The TfoX N-terminal domain-containing protein from Actinomycetota posed a problem of mixed chemistry: its site combined nonpolar side chains, exposed backbone groups and positively charged residues, each calling for a different kind of partner. The binder was an antibody Fv. All structures and effects described here came from a predictive model, not from measurement, and real binding may differ.

Target sequence: MAVAASGKGGLMVRVPPEDTAKLLDRAHVSPMVMGGRETRGWLRIDAEGVKTKRQLESWVSRGAGYARSLPPK

Starting Fv: VH: QVQLVQSGAEVKKPGASVKVSCKASGYTFTDHDIHWVRQAPGQGLEWMGTIIPIIDYANYAQKFQGRVSMTRDTSTSTVYMELSSLRYEDTAVYYCARLPFPFGDDSDYDDDDKYTYWGQGTLVTVSS VL: QSVLTQPASVSGSPGQSITISCTGTSSDVEAYDLVSWYQQHPGKAPKLMIYENTKRPSGVSSRFSGSKSGNTASLTISGLQAEDEADYYCFSLDSDFDGVFGGGTKLTVL

Here is the predicted structure of the unmutated complex.
Amino acid sequence: MAVAASGKGGLMVRVPPEDTAKLLDRAHVSPMVMGGRETRGWLRIDAEGVKTKRQLESWVSRGAGYARSLPPK
Amino acid sequence: QVQLVQSGAEVKKPGASVKVSCKASGYTFTDHDIHWVRQAPGQGLEWMGTIIPIIDYANYAQKFQGRVSMTRDTSTSTVYMELSSLRYEDTAVYYCARLPFPFGDDSDYDDDDKYTYWGQGTLVTVSS
Amino acid sequence: QSVLTQPASVSGSPGQSITISCTGTSSDVEAYDLVSWYQQHPGKAPKLMIYENTKRPSGVSSRFSGSKSGNTASLTISGLQAEDEADYYCFSLDSDFDGVFGGGTKLTVL
Repeated sequence: MAVAASGKGGLMVRVPPEDTAKLLDRAHVSPMVMGGRETRGWLRIDAEGVKTKRQLESWVSRGAGYARSLPPK
Repeated sequence: QVQLVQSGAEVKKPGASVKVSCKASGYTFTDHDIHWVRQAPGQGLEWMGTIIPIIDYANYAQKFQGRVSMTRDTSTSTVYMELSSLRYEDTAVYYCARLPFPFGDDSDYDDDDKYTYWGQGTLVTVSS
Repeated sequence: QSVLTQPASVSGSPGQSITISCTGTSSDVEAYDLVSWYQQHPGKAPKLMIYENTKRPSGVSSRFSGSKSGNTASLTISGLQAEDEADYYCFSLDSDFDGVFGGGTKLTVL
């Protein structure tokens, strides 16, 4: 999976784990948490961070591009 | 009341394509993802992928990557699953569903995300 | 060839309790955090019995309970009844966070 939508208007996006620290410095970006633990290689973008079409498309392209760069299992 | 109503049964030859529709009603179409799950005769359930209507994006299970396409039409509240290069082993009942997906946490979901709704299933038979 | 392993079949007598297991590989520990259980009668769409390891949706009997320890989730059915005879599937995420069903377990009530 590369992208998931939050029912509360945000987005969850797969990113290179090495980019996590820099991307977390952006407003509206937080670690993806699942079962009380941070999920390595995933970020949550709240609704304010994807409120414009340009913002949304940028995050979707990042997630899709990263996922397509990964080797098949 | 939420309903997912699928297109009717189909018979296809090997190498052909099939496109199954799933019309949603009883809720705001773009608020929830639709999953596609298939079941071959006498076999288990197999997750094929999900379509996210609000952003028009689909995640595909790796097994189907390159052969499956999931799309949506917001004007008719309908999702589509198209499977190409059909083989005999693609004979199955194909379901669309809303289901609680075990990804994210409570901050990403509300009470409506905790329910399941399944379409009635569409039998696709691949036969020569 | 599912990454979630279930026994092919289990059986029990009316009134007894049975448990169905669902075990993931150790390499997928993060992915198998939350497990759902589905019941399927012949010719019918699946029905959600348990989500998030232990939670029952509205309308599901308290005879159905879920638990998880390490990489193994369990569905326990107490007070077996004839209508519990069905196929049962666990569902979770694989290491790529794609959905995955277990291979299924046929429950026979003798």

Binder residues carry the label HC (heavy chain) or LC (light chain), and unlabelled residues belong to the target. Numbering runs sequentially along each chain. Each mutant was compared with the parent sequence, the best design up to that point.

## Leucine at HC 54

The first mutant carried leucine in place of HC Ile54, which grazed the target's Ala5 from CDR-H2. Predicted affinity was essentially unchanged, and isoleucine stayed. Leucine found no steady contact, suggesting that neither isomer contributed much in this setting.

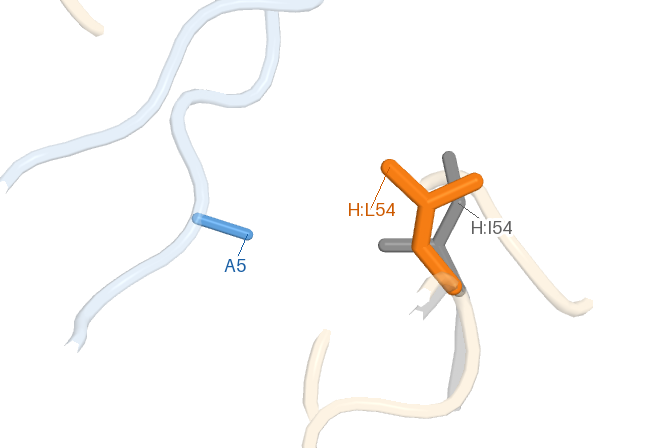
Leucine (orange) in place of HC Ile54 (gray), with target Ala5 (blue). The close-ups each come from a single predicted structure, whose polar contacts are dashed; only those that persist from model to model count as bonds in the text.

## Serine at HC 113, glycine at LC 98

Two swaps came together: serine in place of HC Asp113, which brushed Gly7, and glycine in place of LC Asp98, which hydrogen-bonded to the Met1 backbone. Predicted affinity decreased sharply, and both were discarded. The complex could not be modelled with confidence, so neither swap could be singled out.

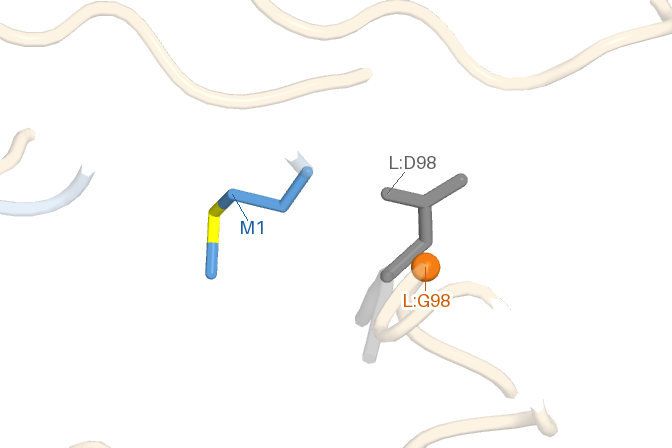
Glycine in place of LC Asp98, with target Met1.

## Asparagine at HC 101

This mutant had asparagine in place of HC Phe101, a CDR-H3 residue resting on Met1. Predicted affinity was lower, so phenylalanine remained. Asparagine hydrogen-bonded to the Ala5 backbone, while HC Asp108 lost contacts with Gly7 and Met12. The new bond probably could not repay the lost nonpolar packing.

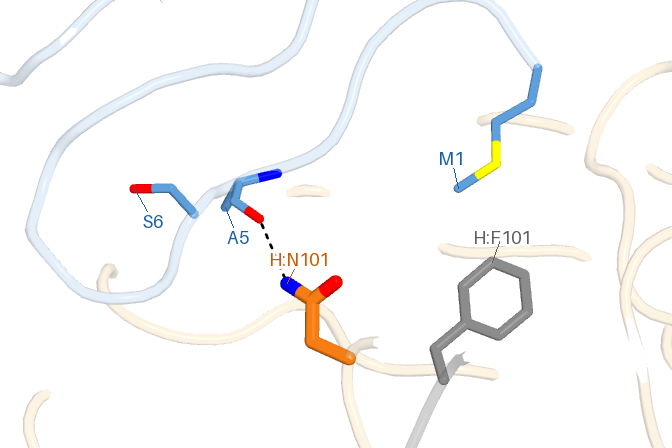
Asparagine in place of HC Phe101, with target Met1, Ala5 and Ser6.

## Methionine at LC 97

In CDR-L3, methionine went in place of LC Phe97, whose ring lay against Thr39 and Trp42. Predicted affinity increased, and the mutant became the parent sequence. Methionine kept the Trp42 contact and reached Met34, while LC Glu30 took up Thr39. A flexible side chain may have fitted this nonpolar patch better than a rigid ring.

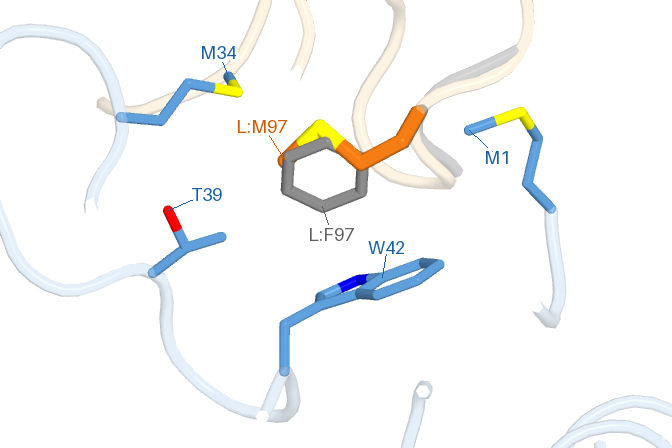
Methionine in place of LC Phe97, with target Met1, Met34, Thr39 and Trp42.

## Proline at HC 105

Next came proline in place of HC Asp105, then in a salt bridge with Arg44. The swap decreased predicted affinity and was dropped. Proline only skimmed Val33, HC Phe103 left Trp42, and HC Asp108 left Ser6. Beyond removing a charge, proline's constrained backbone may have bent CDR-H3 unfavorably.

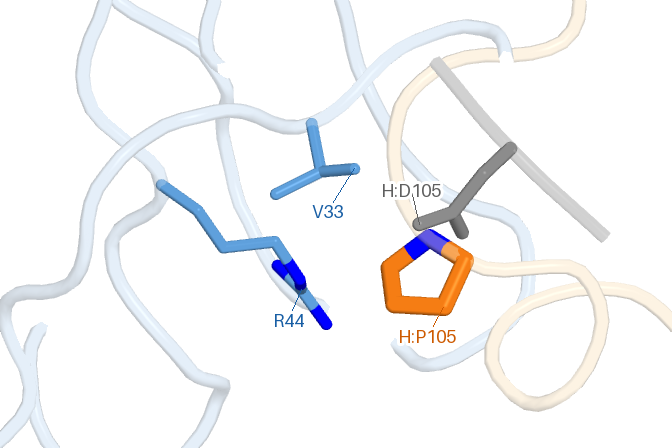
Proline in place of HC Asp105, with target Val33 and Arg44.

## Alanine at HC 55

Alanine was tried in place of HC Ile55, which leaned on Leu56 in a target helix. Predicted affinity was higher, and the swap was carried forward. Alanine lightly touched Val3, Leu11, Leu56 and Val60. HC Asp33 engaged Ala5 and HC Ile52 met Val3, although other contacts disappeared, including the HC Asp105 salt bridge. The smaller side chain perhaps let its neighbors settle against the target strand.

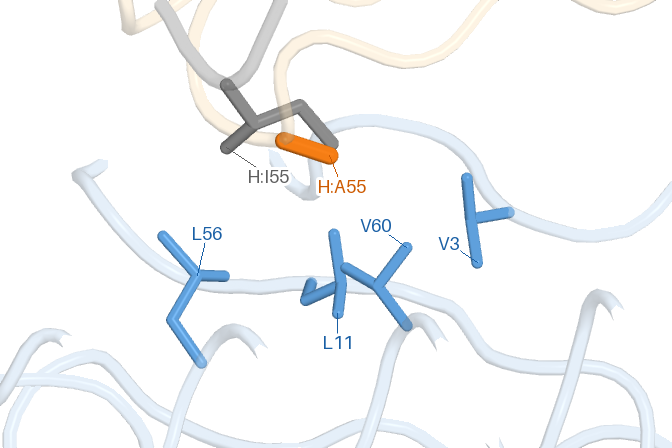
Alanine in place of HC Ile55, with target Val3, Leu11, Leu56 and Val60.

## Valine at HC 57, tyrosine at HC 104

This mutant combined valine in place of HC Tyr57, which covered Ala2, Val3, Val60 and Ala64, with tyrosine in place of HC Gly104, which shared a backbone hydrogen bond with Val33. Predicted affinity decreased, and neither was kept. Both new residues made only glancing contacts, and HC Phe103 lost Met32 and Met34. Either the missing CDR-H2 ring or a disturbed CDR-H3 could have been responsible.

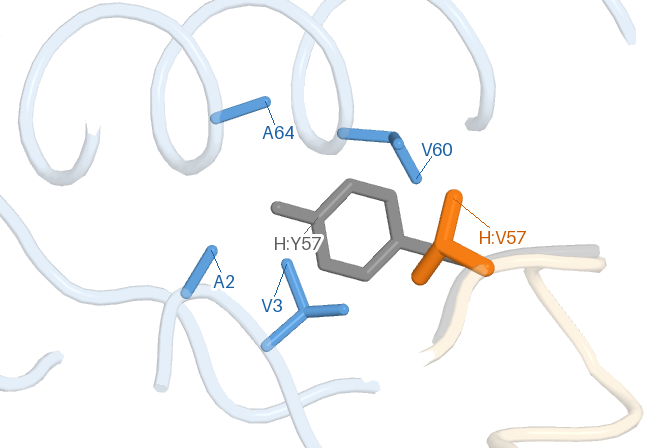
Valine in place of HC Tyr57, with target Ala2, Val3, Val60 and Ala64.

## Asparagine at LC 98

Asparagine stood in place of LC Asp98, which by now paired with Lys73 as well as bonding to the Met1 backbone. The result was lower predicted affinity, and aspartate was retained. The neutral amide scarcely reached Met1 and could form no salt bridge, while HC Asn59 traded its bonds to Ala2 and Val3 for one to Met1. The negative charge probably helped organize this polar network.

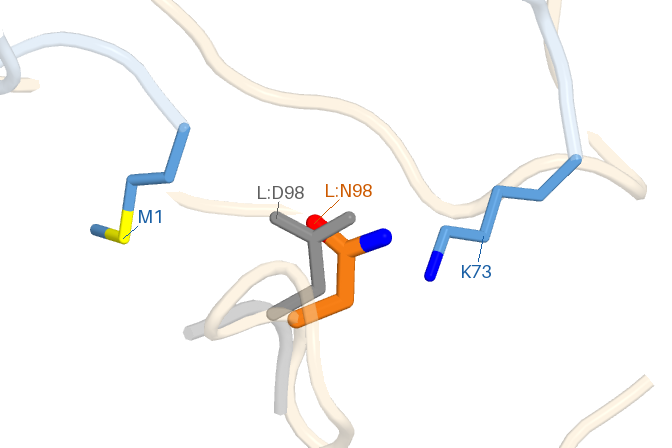
Asparagine in place of LC Asp98, with target Met1 and Lys73.

## Leucine at HC 54, arginine at HC 104

Leucine in place of HC Ile54, which now contacted Gly9, was paired with arginine in place of HC Gly104, the backbone partner of Val33. Predicted affinity increased, and both entered the parent sequence. Leucine spanned Gly9 and Leu56, whereas arginine merely brushed Val33, and HC Asp110 lost a salt bridge to Lys8. Leucine may have used room opened by HC Ala55, but its share of the gain was not isolated.

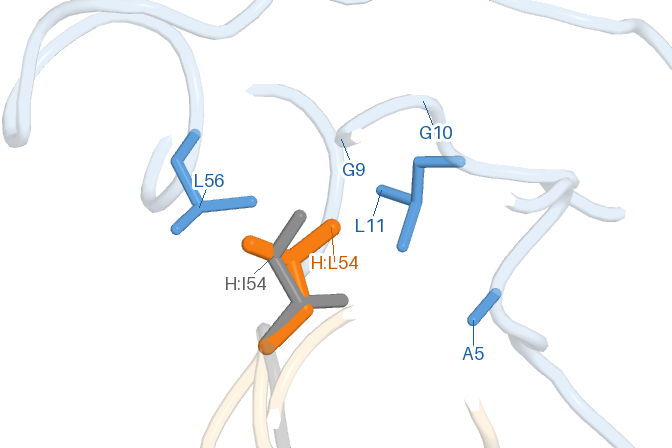
Leucine in place of HC Ile54, with target Ala5, Gly9, Gly10, Leu11 and Leu56.

## Phenylalanine at LC 32

In CDR-L1, phenylalanine went in place of LC Tyr32, which had no lasting target contact. Predicted affinity held about level, and the parent sequence stood. Phenylalanine also stayed clear of the target, so the hydroxyl apparently mattered little.

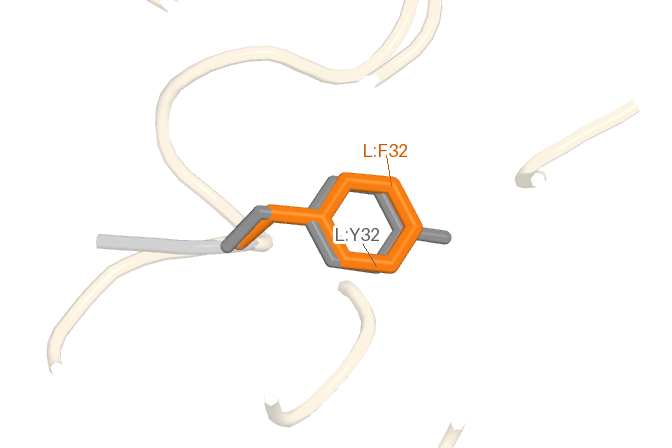
Phenylalanine in place of LC Tyr32, with no target residue near enough to show.

## Arginine at HC 59

Arginine was introduced in place of HC Asn59, which lay against Met1 and hydrogen-bonded to the backbone of Ala2 and Val3. Predicted affinity was far lower, and the swap was rejected. Arginine preserved the Met1 contact but lost the hydrogen bonds, and neighboring CDR-H2 contacts with Val3, Gly9 and Val60 vanished. Its long, charged side chain probably could not reproduce the short amide's fit.

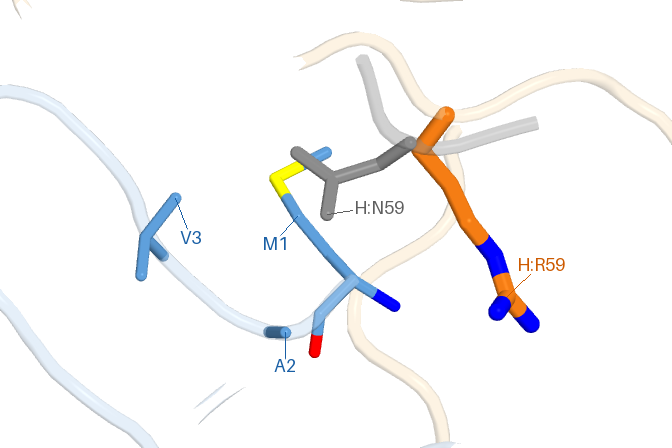
Arginine in place of HC Asn59, with target Met1, Ala2 and Val3.

## Phenylalanine at HC 57

Phenylalanine in place of HC Tyr57 removed the hydroxyl from the ring covering Ala2, Val3, Val60 and Ala64. Predicted affinity hardly moved, and tyrosine stayed. Phenylalanine touched the same residues, implying that the ring did the work.

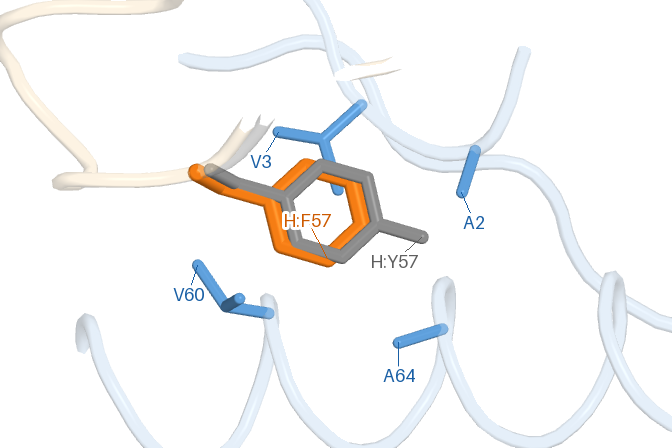
Phenylalanine in place of HC Tyr57, with target Ala2, Val3, Val60 and Ala64.

## Methionine at HC 104

This mutant bore methionine in place of HC Arg104, which grazed Val33. With predicted affinity about the same, arginine remained. Methionine rested on Ser6 to no evident benefit, and the positive charge appeared dispensable.

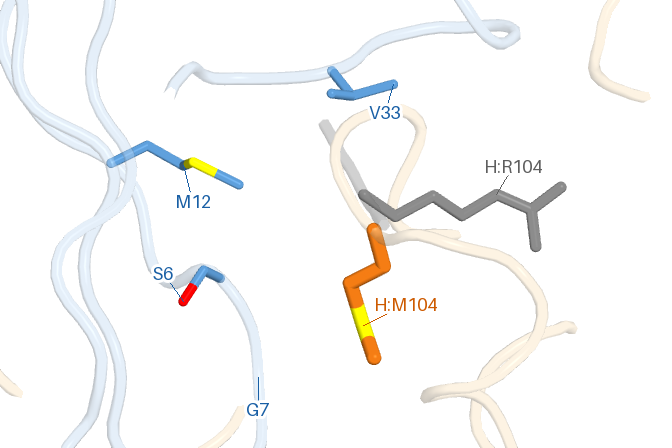
Methionine in place of HC Arg104, with target Ser6, Gly7, Met12 and Val33.

## Serine at HC 54

Serine was put in place of HC Leu54, which bridged Gly9 and Leu56. Predicted affinity decreased, so leucine was kept. Serine made only faint contact with Ala5 and Leu56 and was probably too short and polar to cover this surface.

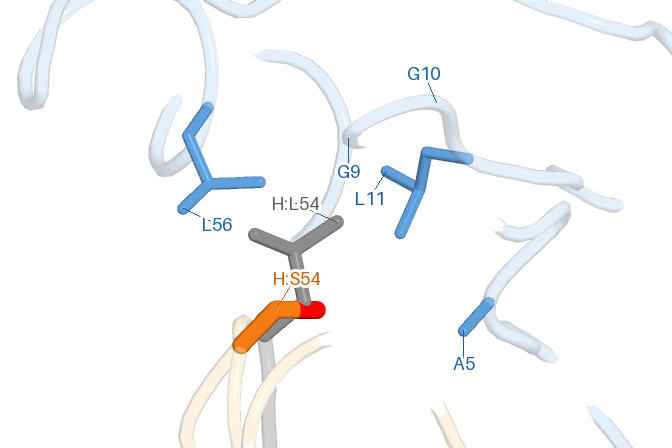
Serine in place of HC Leu54, with target Ala5, Gly9, Gly10, Leu11 and Leu56.

## Phenylalanine at HC 109, alanine at LC 95

Phenylalanine in place of HC Tyr109, which skimmed Lys8, accompanied alanine in place of LC Ser95, which skimmed Arg14. The pair left predicted affinity much as it was and was not adopted. Phenylalanine settled on Ser6, alanine stayed near Arg14, and LC Leu34 lost Gly35. Neither hydroxyl seemed important, though opposing effects could have cancelled.

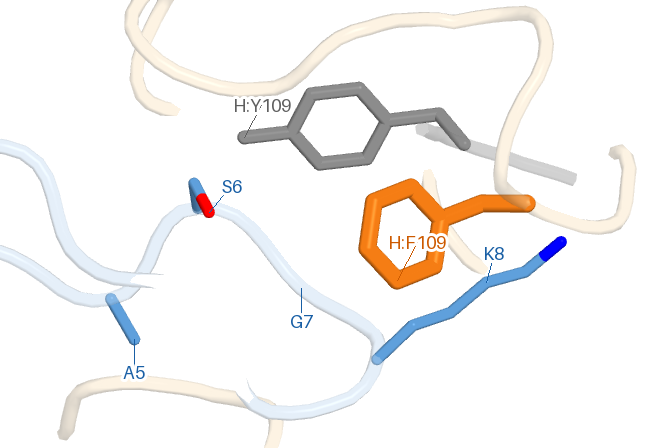
Phenylalanine in place of HC Tyr109, with target Ala5, Ser6, Gly7 and Lys8.

## The resulting design

The best design carried HC Leu54, HC Ala55, HC Arg104 and LC Met97, and its predicted affinity was far higher than that of the starting Fv.

Final sequence: VH: QVQLVQSGAEVKKPGASVKVSCKASGYTFTDHDIHWVRQAPGQGLEWMGTIIPLADYANYAQKFQGRVSMTRDTSTSTVYMELSSLRYEDTAVYYCARLPFPFRDDSDYDDDDKYTYWGQGTLVTVSS VL: QSVLTQPASVSGSPGQSITISCTGTSSDVEAYDLVSWYQQHPGKAPKLMIYENTKRPSGVSSRFSGSKSGNTASLTISGLQAEDEADYYCFSLDSDMDGVFGGGTKLTVL

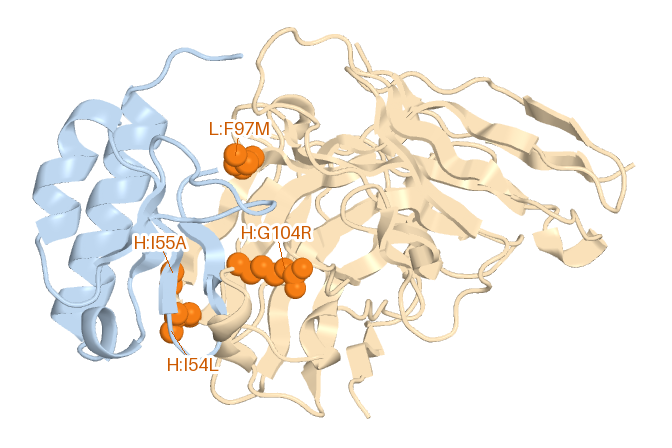
The final complex, with the target pale blue, the binder pale orange and the changed side chains as orange spheres.

The predictions favored nonpolar cover of suitable size. Against the target's strand and helix, this meant an aromatic ring at HC 57 and leucine at HC 54 beside a small alanine at HC 55. On the methionine-rich surface, it meant phenylalanine at HC 101 and flexible methionine at LC 97, alongside HC Phe103, which packed broadly but was never varied.

The preferred polar anchors were a short amide at HC 59 for the Ala2 and Val3 backbone and a carboxylate at LC 98 for Met1 and Lys73. Other acidic residues met Arg14, Arg37 and Arg44, while LC 32 tolerated phenylalanine and HC 104 methionine. The predictions argued against arginine at HC 59, loss of charge at LC 98, proline at HC 105, and small polar side chains at HC 54 or HC 101.